Fitting an antibody Fv to a basic patch on a ribosomal subunit interface protein

A surface crowded with lysine and arginine poses a double problem: the charged tips need water or polar partners, while the stems beneath them are greasy. On the ribosomal subunit interface protein, such residues shared a site of helices and loops with a tryptophan and several aspartates.

Target sequence: MEIKTTGFDVLNEQDRKDFEKLSNEYSEKLLRKLKNISSLAIHLKDYSKEGKRSKYSIHARVLAPTKRDFKAEAFDWDFKRTLHKVFKKLENEIEHEFHASDEHKR

Starting Fv: VH: QVQLQESGPGLVKPSQTLSLSCTVSGGSISDDDYYWSWIRQYPGKGLEWIGYIDAFELTNYNPSLKSRITISQHTSENQFSLKLNSVTVADTAVYYCARADTRGILGITIDIWGQGTMVTVSS VL: QSVLTQPPSASGSPGQSVTISCTGTSSDVGYFNGVSWYQHHPGKAPKLIISEDSKRPSGVPDRFSGSKSGNTASLTVSGLQAEDEAEYYCSSYIGPNTHVFGGGTKLTVL

Every structure and outcome here was computed, and none was measured in a laboratory. Binder residues carry a VH or VL label, and unlabelled residues belong to the target. Numbering runs sequentially along each chain, without an antibody scheme.

1. With glutamine in place of VH Phe56, the binder was predicted to bind far worse than the starting design. In CDR-H2, the phenylalanine had rested against the target's helical His84, Lys85 and Lys88. The variant could not be placed reliably, suggesting that a flexible amide was a poor substitute for that broad, nonpolar face.

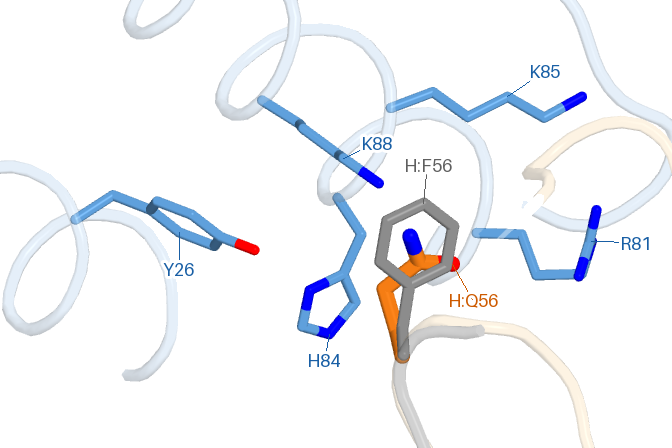
Glutamine (orange) in place of VH Phe56 (gray), overlaid on the earlier pose near target His84, Lys85 and Lys88 (blue). Dashes in these pictures mark polar contacts in a single prediction; the discussion ignores those that don't recur across predictions.

2. Tyrosine in place of VH Phe56, phenylalanine in place of VH Leu58 and leucine in place of VH Gly104 brought a large predicted loss in complex formation. The original CDR-H2 leucine had lain against Lys80 and Arg81, and the CDR-H3 glycine had made backbone hydrogen bonds with Lys55 and Trp77. All the swaps added bulk, so crowding was plausible, but no dependable structure emerged and no single swap could be blamed.

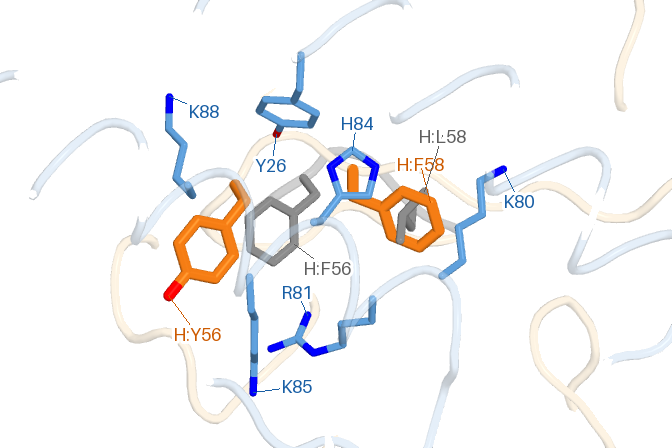
Tyrosine in place of VH Phe56 and phenylalanine in place of VH Leu58, near target Lys80, Arg81, His84 and Lys88.

3. Tryptophans in place of VH Leu58 and VH Ile105, with glutamine in place of VL Tyr93, were computed to be strongly negative for binding. The isoleucine and tyrosine had only grazed Trp77 and nearby basic residues. Large rings may have overfilled the available space, although the binding mode was too uncertain to tell.

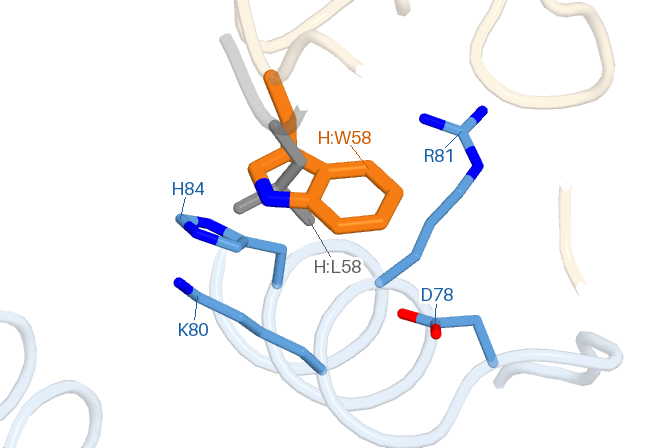
Tryptophan in place of VH Leu58, near target Asp78, Lys80, Arg81 and His84.

4. Threonine in place of VL Asn97 rendered the binder less potent in the prediction. This CDR-L3 asparagine had hydrogen-bonded to Asp78. The shorter, branched threonine perhaps could not reach the carboxylate, though its own position remained unresolved.

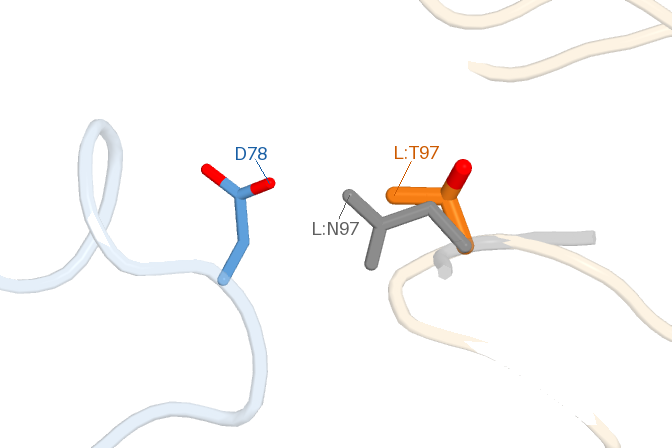
Threonine in place of VL Asn97, beside target Asp78.

5. Putting phenylalanine in place of VH Gly107 was expected to make binding much weaker. The CDR-H3 glycine had just brushed Trp77, and the variant had no trustworthy fit. A light contact need not mean spare room, and glycine may also have allowed a backbone bend that other residues resist.

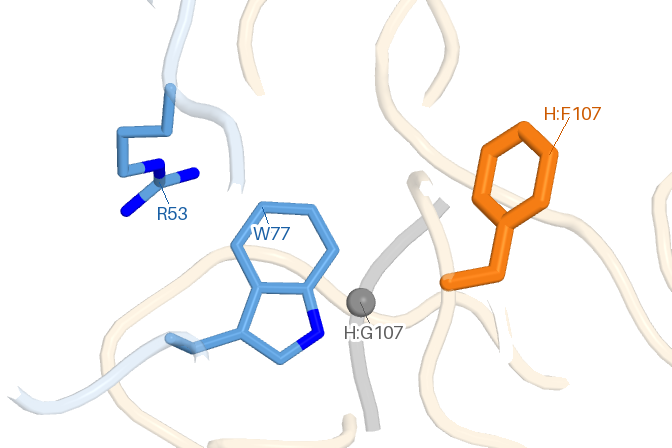
Phenylalanine in place of VH Gly107, with target Arg53 and Trp77.

6. Glutamate in place of VL Gly30 greatly improved predicted binding, and this variant became the running best. The CDR-L1 glycine had made no consistent contact, and the glutamate merely skimmed Gly51. Elsewhere, VH Tyr35 settled against Arg81, VH Thr102 traded hydrogen bonds to Asp76 and Lys85 for backbone bonds with Lys55 and Trp77, and VH Gly104 lost its bond to Trp77. The glutamate's own contact did not explain the gain, which may have reflected longer-range attraction to the basic surface or a reseating of the Fv.

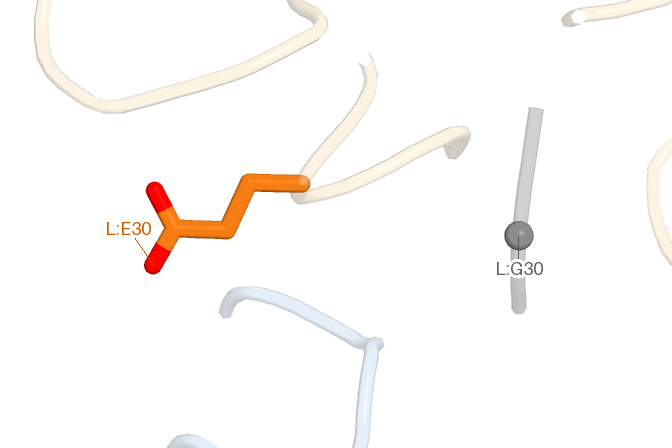
Glutamate in place of VL Gly30, with the earlier binder overlaid on the new pose and no target residue near enough to draw.

7. With serine in place of VH Tyr34 and arginine in place of VH Ile108, the binder was predicted to bind worse than the running best. The serine gave up a faint CDR-H1 contact with Arg81, while the CDR-H3 arginine leaned on Trp77 as isoleucine had. Some contacts formed elsewhere, but VH Thr102 lost a hydrogen bond to Arg81 and VL Tyr31 left Lys52. Extra positive charge may have suited this basic site poorly, though neither swap was tested alone.

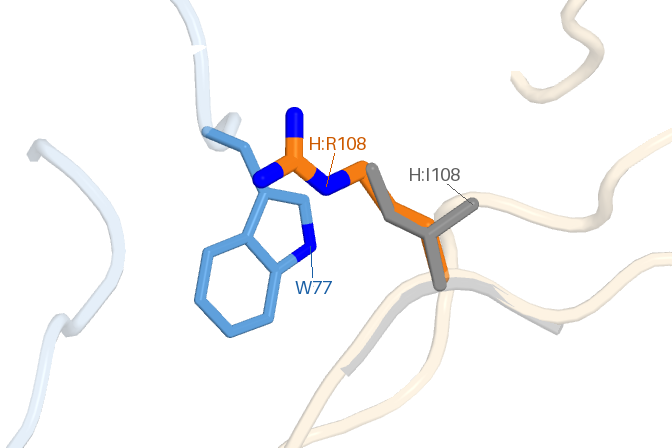
Arginine in place of VH Ile108, beside target Trp77.

8. Phenylalanine in place of VH Leu58 and isoleucine in place of VH Leu106 produced a large computed loss in binding. VH Leu106 had touched Trp77 only lightly, and the new complex was poorly defined. An aromatic ring beside Lys80 and Arg81 was again a suspect, but branching nearer the CDR-H3 backbone could also have mattered.

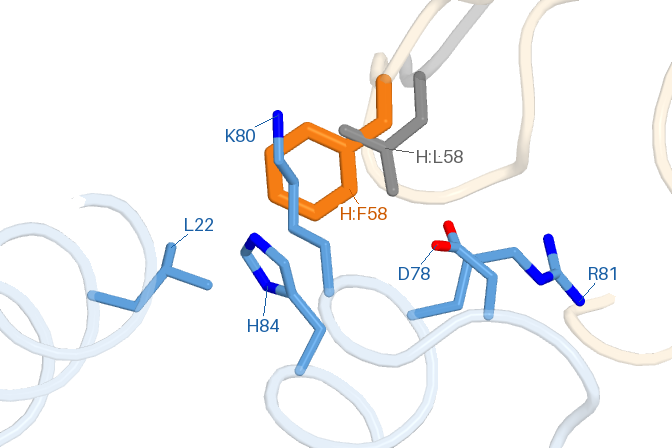
Phenylalanine in place of VH Leu58, near target Asp78, Lys80, Arg81 and His84.

9. Against the running best, tyrosine in place of VH Gly107 was sharply negative for modelled binding. No credible arrangement replaced the glycine's glancing approach to Trp77. Like phenylalanine before it, tyrosine apparently demanded more room, or a different backbone shape, than the loop could offer.

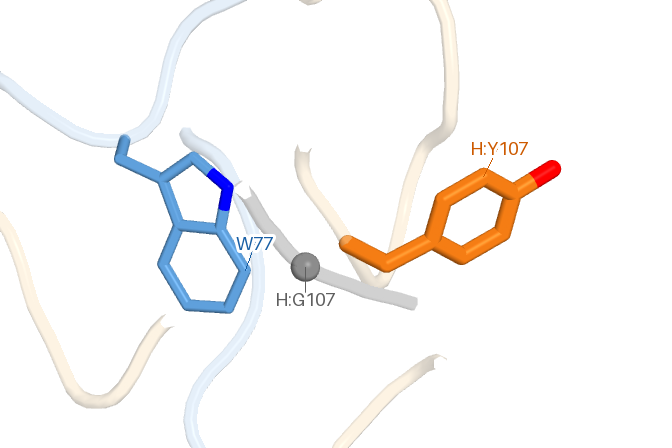
Tyrosine in place of VH Gly107, beside target Trp77.

10. Tyrosine in place of VH Asp32, glutamine in place of VL Tyr31 and tyrosine in place of VL Asn33 lowered predicted potency. In CDR-H1, a salt bridge to Lys88 and a backbone bond with Arg81 gave way to packing against Lys85, Lys88 and Lys89. In CDR-L1, the glutamine retained little of the old ring's contact with Gly51, Lys52 and Arg53, while VL Tyr33 lay against Arg53 and Trp77 but lost the asparagine's bond to the Arg53 backbone. VH Thr102 also lost its backbone bonds. Taken together, the new packing seemingly failed to repay these losses.

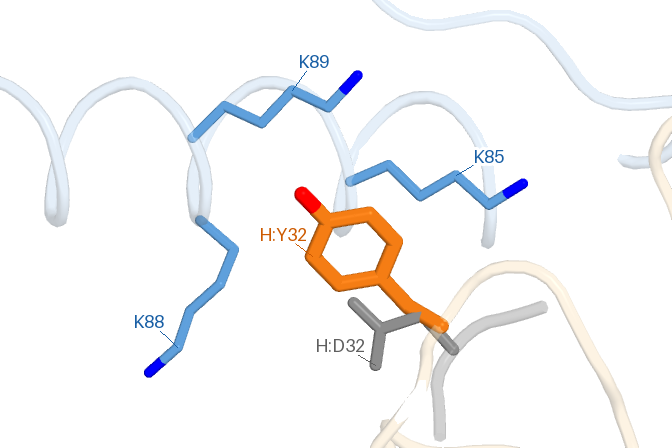
Tyrosine in place of VH Asp32, near target Lys85, Lys88 and Lys89.

11. With leucine in place of VL Glu30 and glutamate in place of VL Gly95, the binder was expected to bind far worse. The leucine found no lasting contact. The CDR-L3 glutamate pressed against Arg53 without forming a salt bridge, and although VL Asn97 gained a bond to that arginine, VL Tyr31 and VL Asn33 lost their hold on it. Removing the helpful VL Glu30 probably contributed, but the other swap may have too.

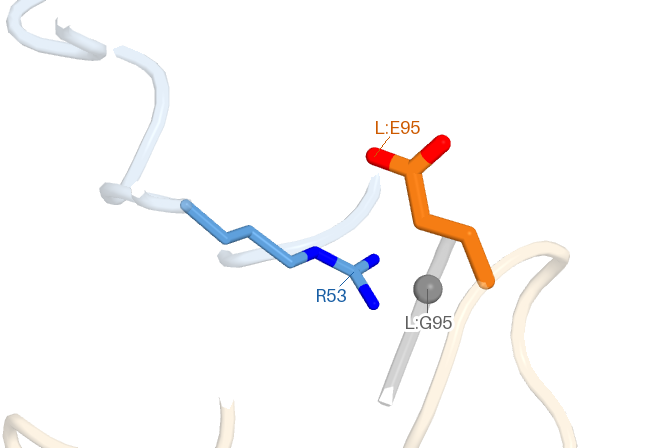
Glutamate in place of VL Gly95, beside target Arg53.

12. Isoleucine in place of VH Leu58 made essentially no difference to predicted binding, so the running best stood. It covered Lys80 and Arg81 as leucine had, and VL Gly95 gained a backbone bond with Arg53. Their hydrocarbon stems apparently suited either isomer.

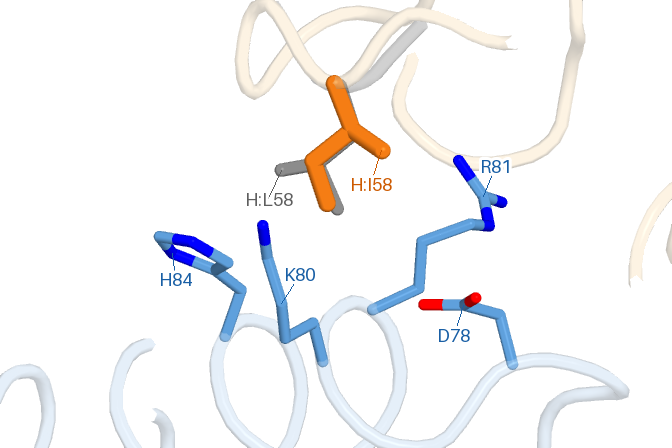
Isoleucine in place of VH Leu58, near target Asp78, Lys80, Arg81 and His84.

13. Lysine in place of VH Leu58 and asparagine in place of VL Gly95 caused a steep loss in predicted binding. The variant had no reliable placement. Lysine could have been repelled by Lys80 and Arg81, or asparagine could have disturbed the loop beside Arg53.

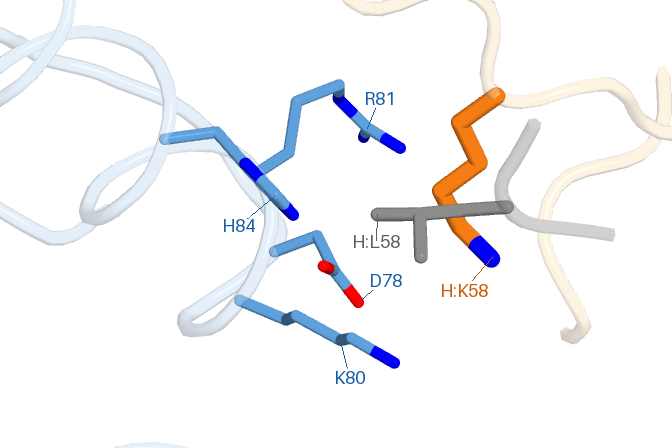
Lysine in place of VH Leu58, near target Asp78, Lys80, Arg81 and His84.

14. Isoleucine in place of VH Leu58 and tryptophan in place of VL Tyr93 were computed to be positive for binding, and both entered the running best. The isoleucine preserved contact with Lys80 and Arg81. Where the CDR-L3 tyrosine had scarcely reached Arg53, the larger indole lay against Arg53 and Trp77, and VL Pro96 gained a backbone bond with Arg53. Since isoleucine alone had been neutral, tryptophan probably supplied the gain.

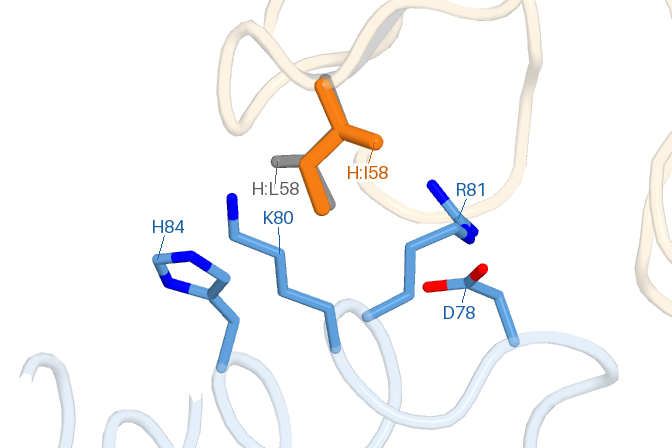
Isoleucine in place of VH Leu58, with target Asp78, Lys80, Arg81 and His84.

15. Glutamate in place of VH Ile105, glycine in place of VH Leu106 and arginine in place of VL Asn97 raised predicted potency, and all were kept. The CDR-H3 positions stayed at the fringe of Trp77. The asparagine had by then only grazed Arg53 and Asp78, whereas arginine formed a salt bridge with Asp78. VL Pro96 closed onto Trp77 and Asp78, although VL Trp93 lost its packing on Arg53 and VH Gly104 its bond to Lys55. The new charge pair was a plausible contributor, but it was never isolated.

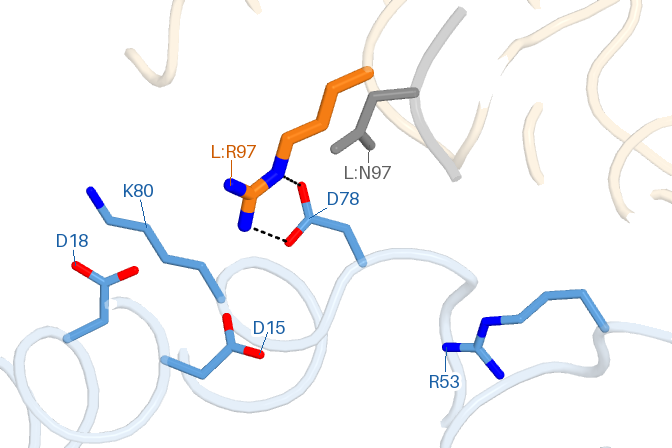
Arginine in place of VL Asn97, near target Arg53, Asp78 and Lys80.

The best design overall carried VH Ile58, VH Glu105, VH Gly106, VL Glu30, VL Trp93 and VL Arg97. It had a confidently modelled interface and was predicted to bind far better than the start.

Final Fv: VH: QVQLQESGPGLVKPSQTLSLSCTVSGGSISDDDYYWSWIRQYPGKGLEWIGYIDAFEITNYNPSLKSRITISQHTSENQFSLKLNSVTVADTAVYYCARADTRGEGGITIDIWGQGTMVTVSS VL: QSVLTQPPSASGSPGQSVTISCTGTSSDVEYFNGVSWYQHHPGKAPKLIISEDSKRPSGVPDRFSGSKSGNTASLTVSGLQAEDEAEYYCSSWIGPRTHVFGGGTKLTVL

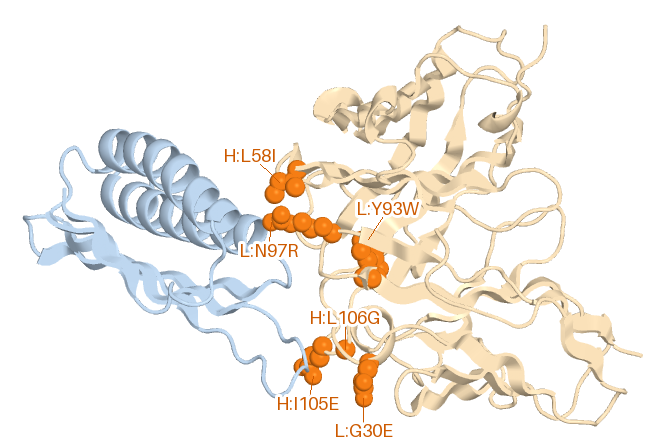
The final complex, with the target pale blue, the binder pale orange and side chains that differ from the start as orange spheres.

Along the target's basic helix, the predictions favored acids beside nonpolar packing: VH Asp33 paired with Lys85, VH Asp54 with Arg81, the VH Phe56 ring lay across His84 and its neighbors, and leucine or isoleucine served at VH 58. Around Trp77, they favored the backbone bonds of VH Thr102 and nonpolar contacts from VH Ile108, VL Phe32 and VL Pro96. At the edges, they favored glutamate at VL 30, probably tryptophan at VL 93 and, more tentatively, arginine at VL 97 facing Asp78.

The clearest things to avoid were glutamine at VH 56, aromatic rings at VH 107 and threonine at VL 97. Combined swaps also cautioned against rings or positive charge at VH 58, and against replacing VL Gly95.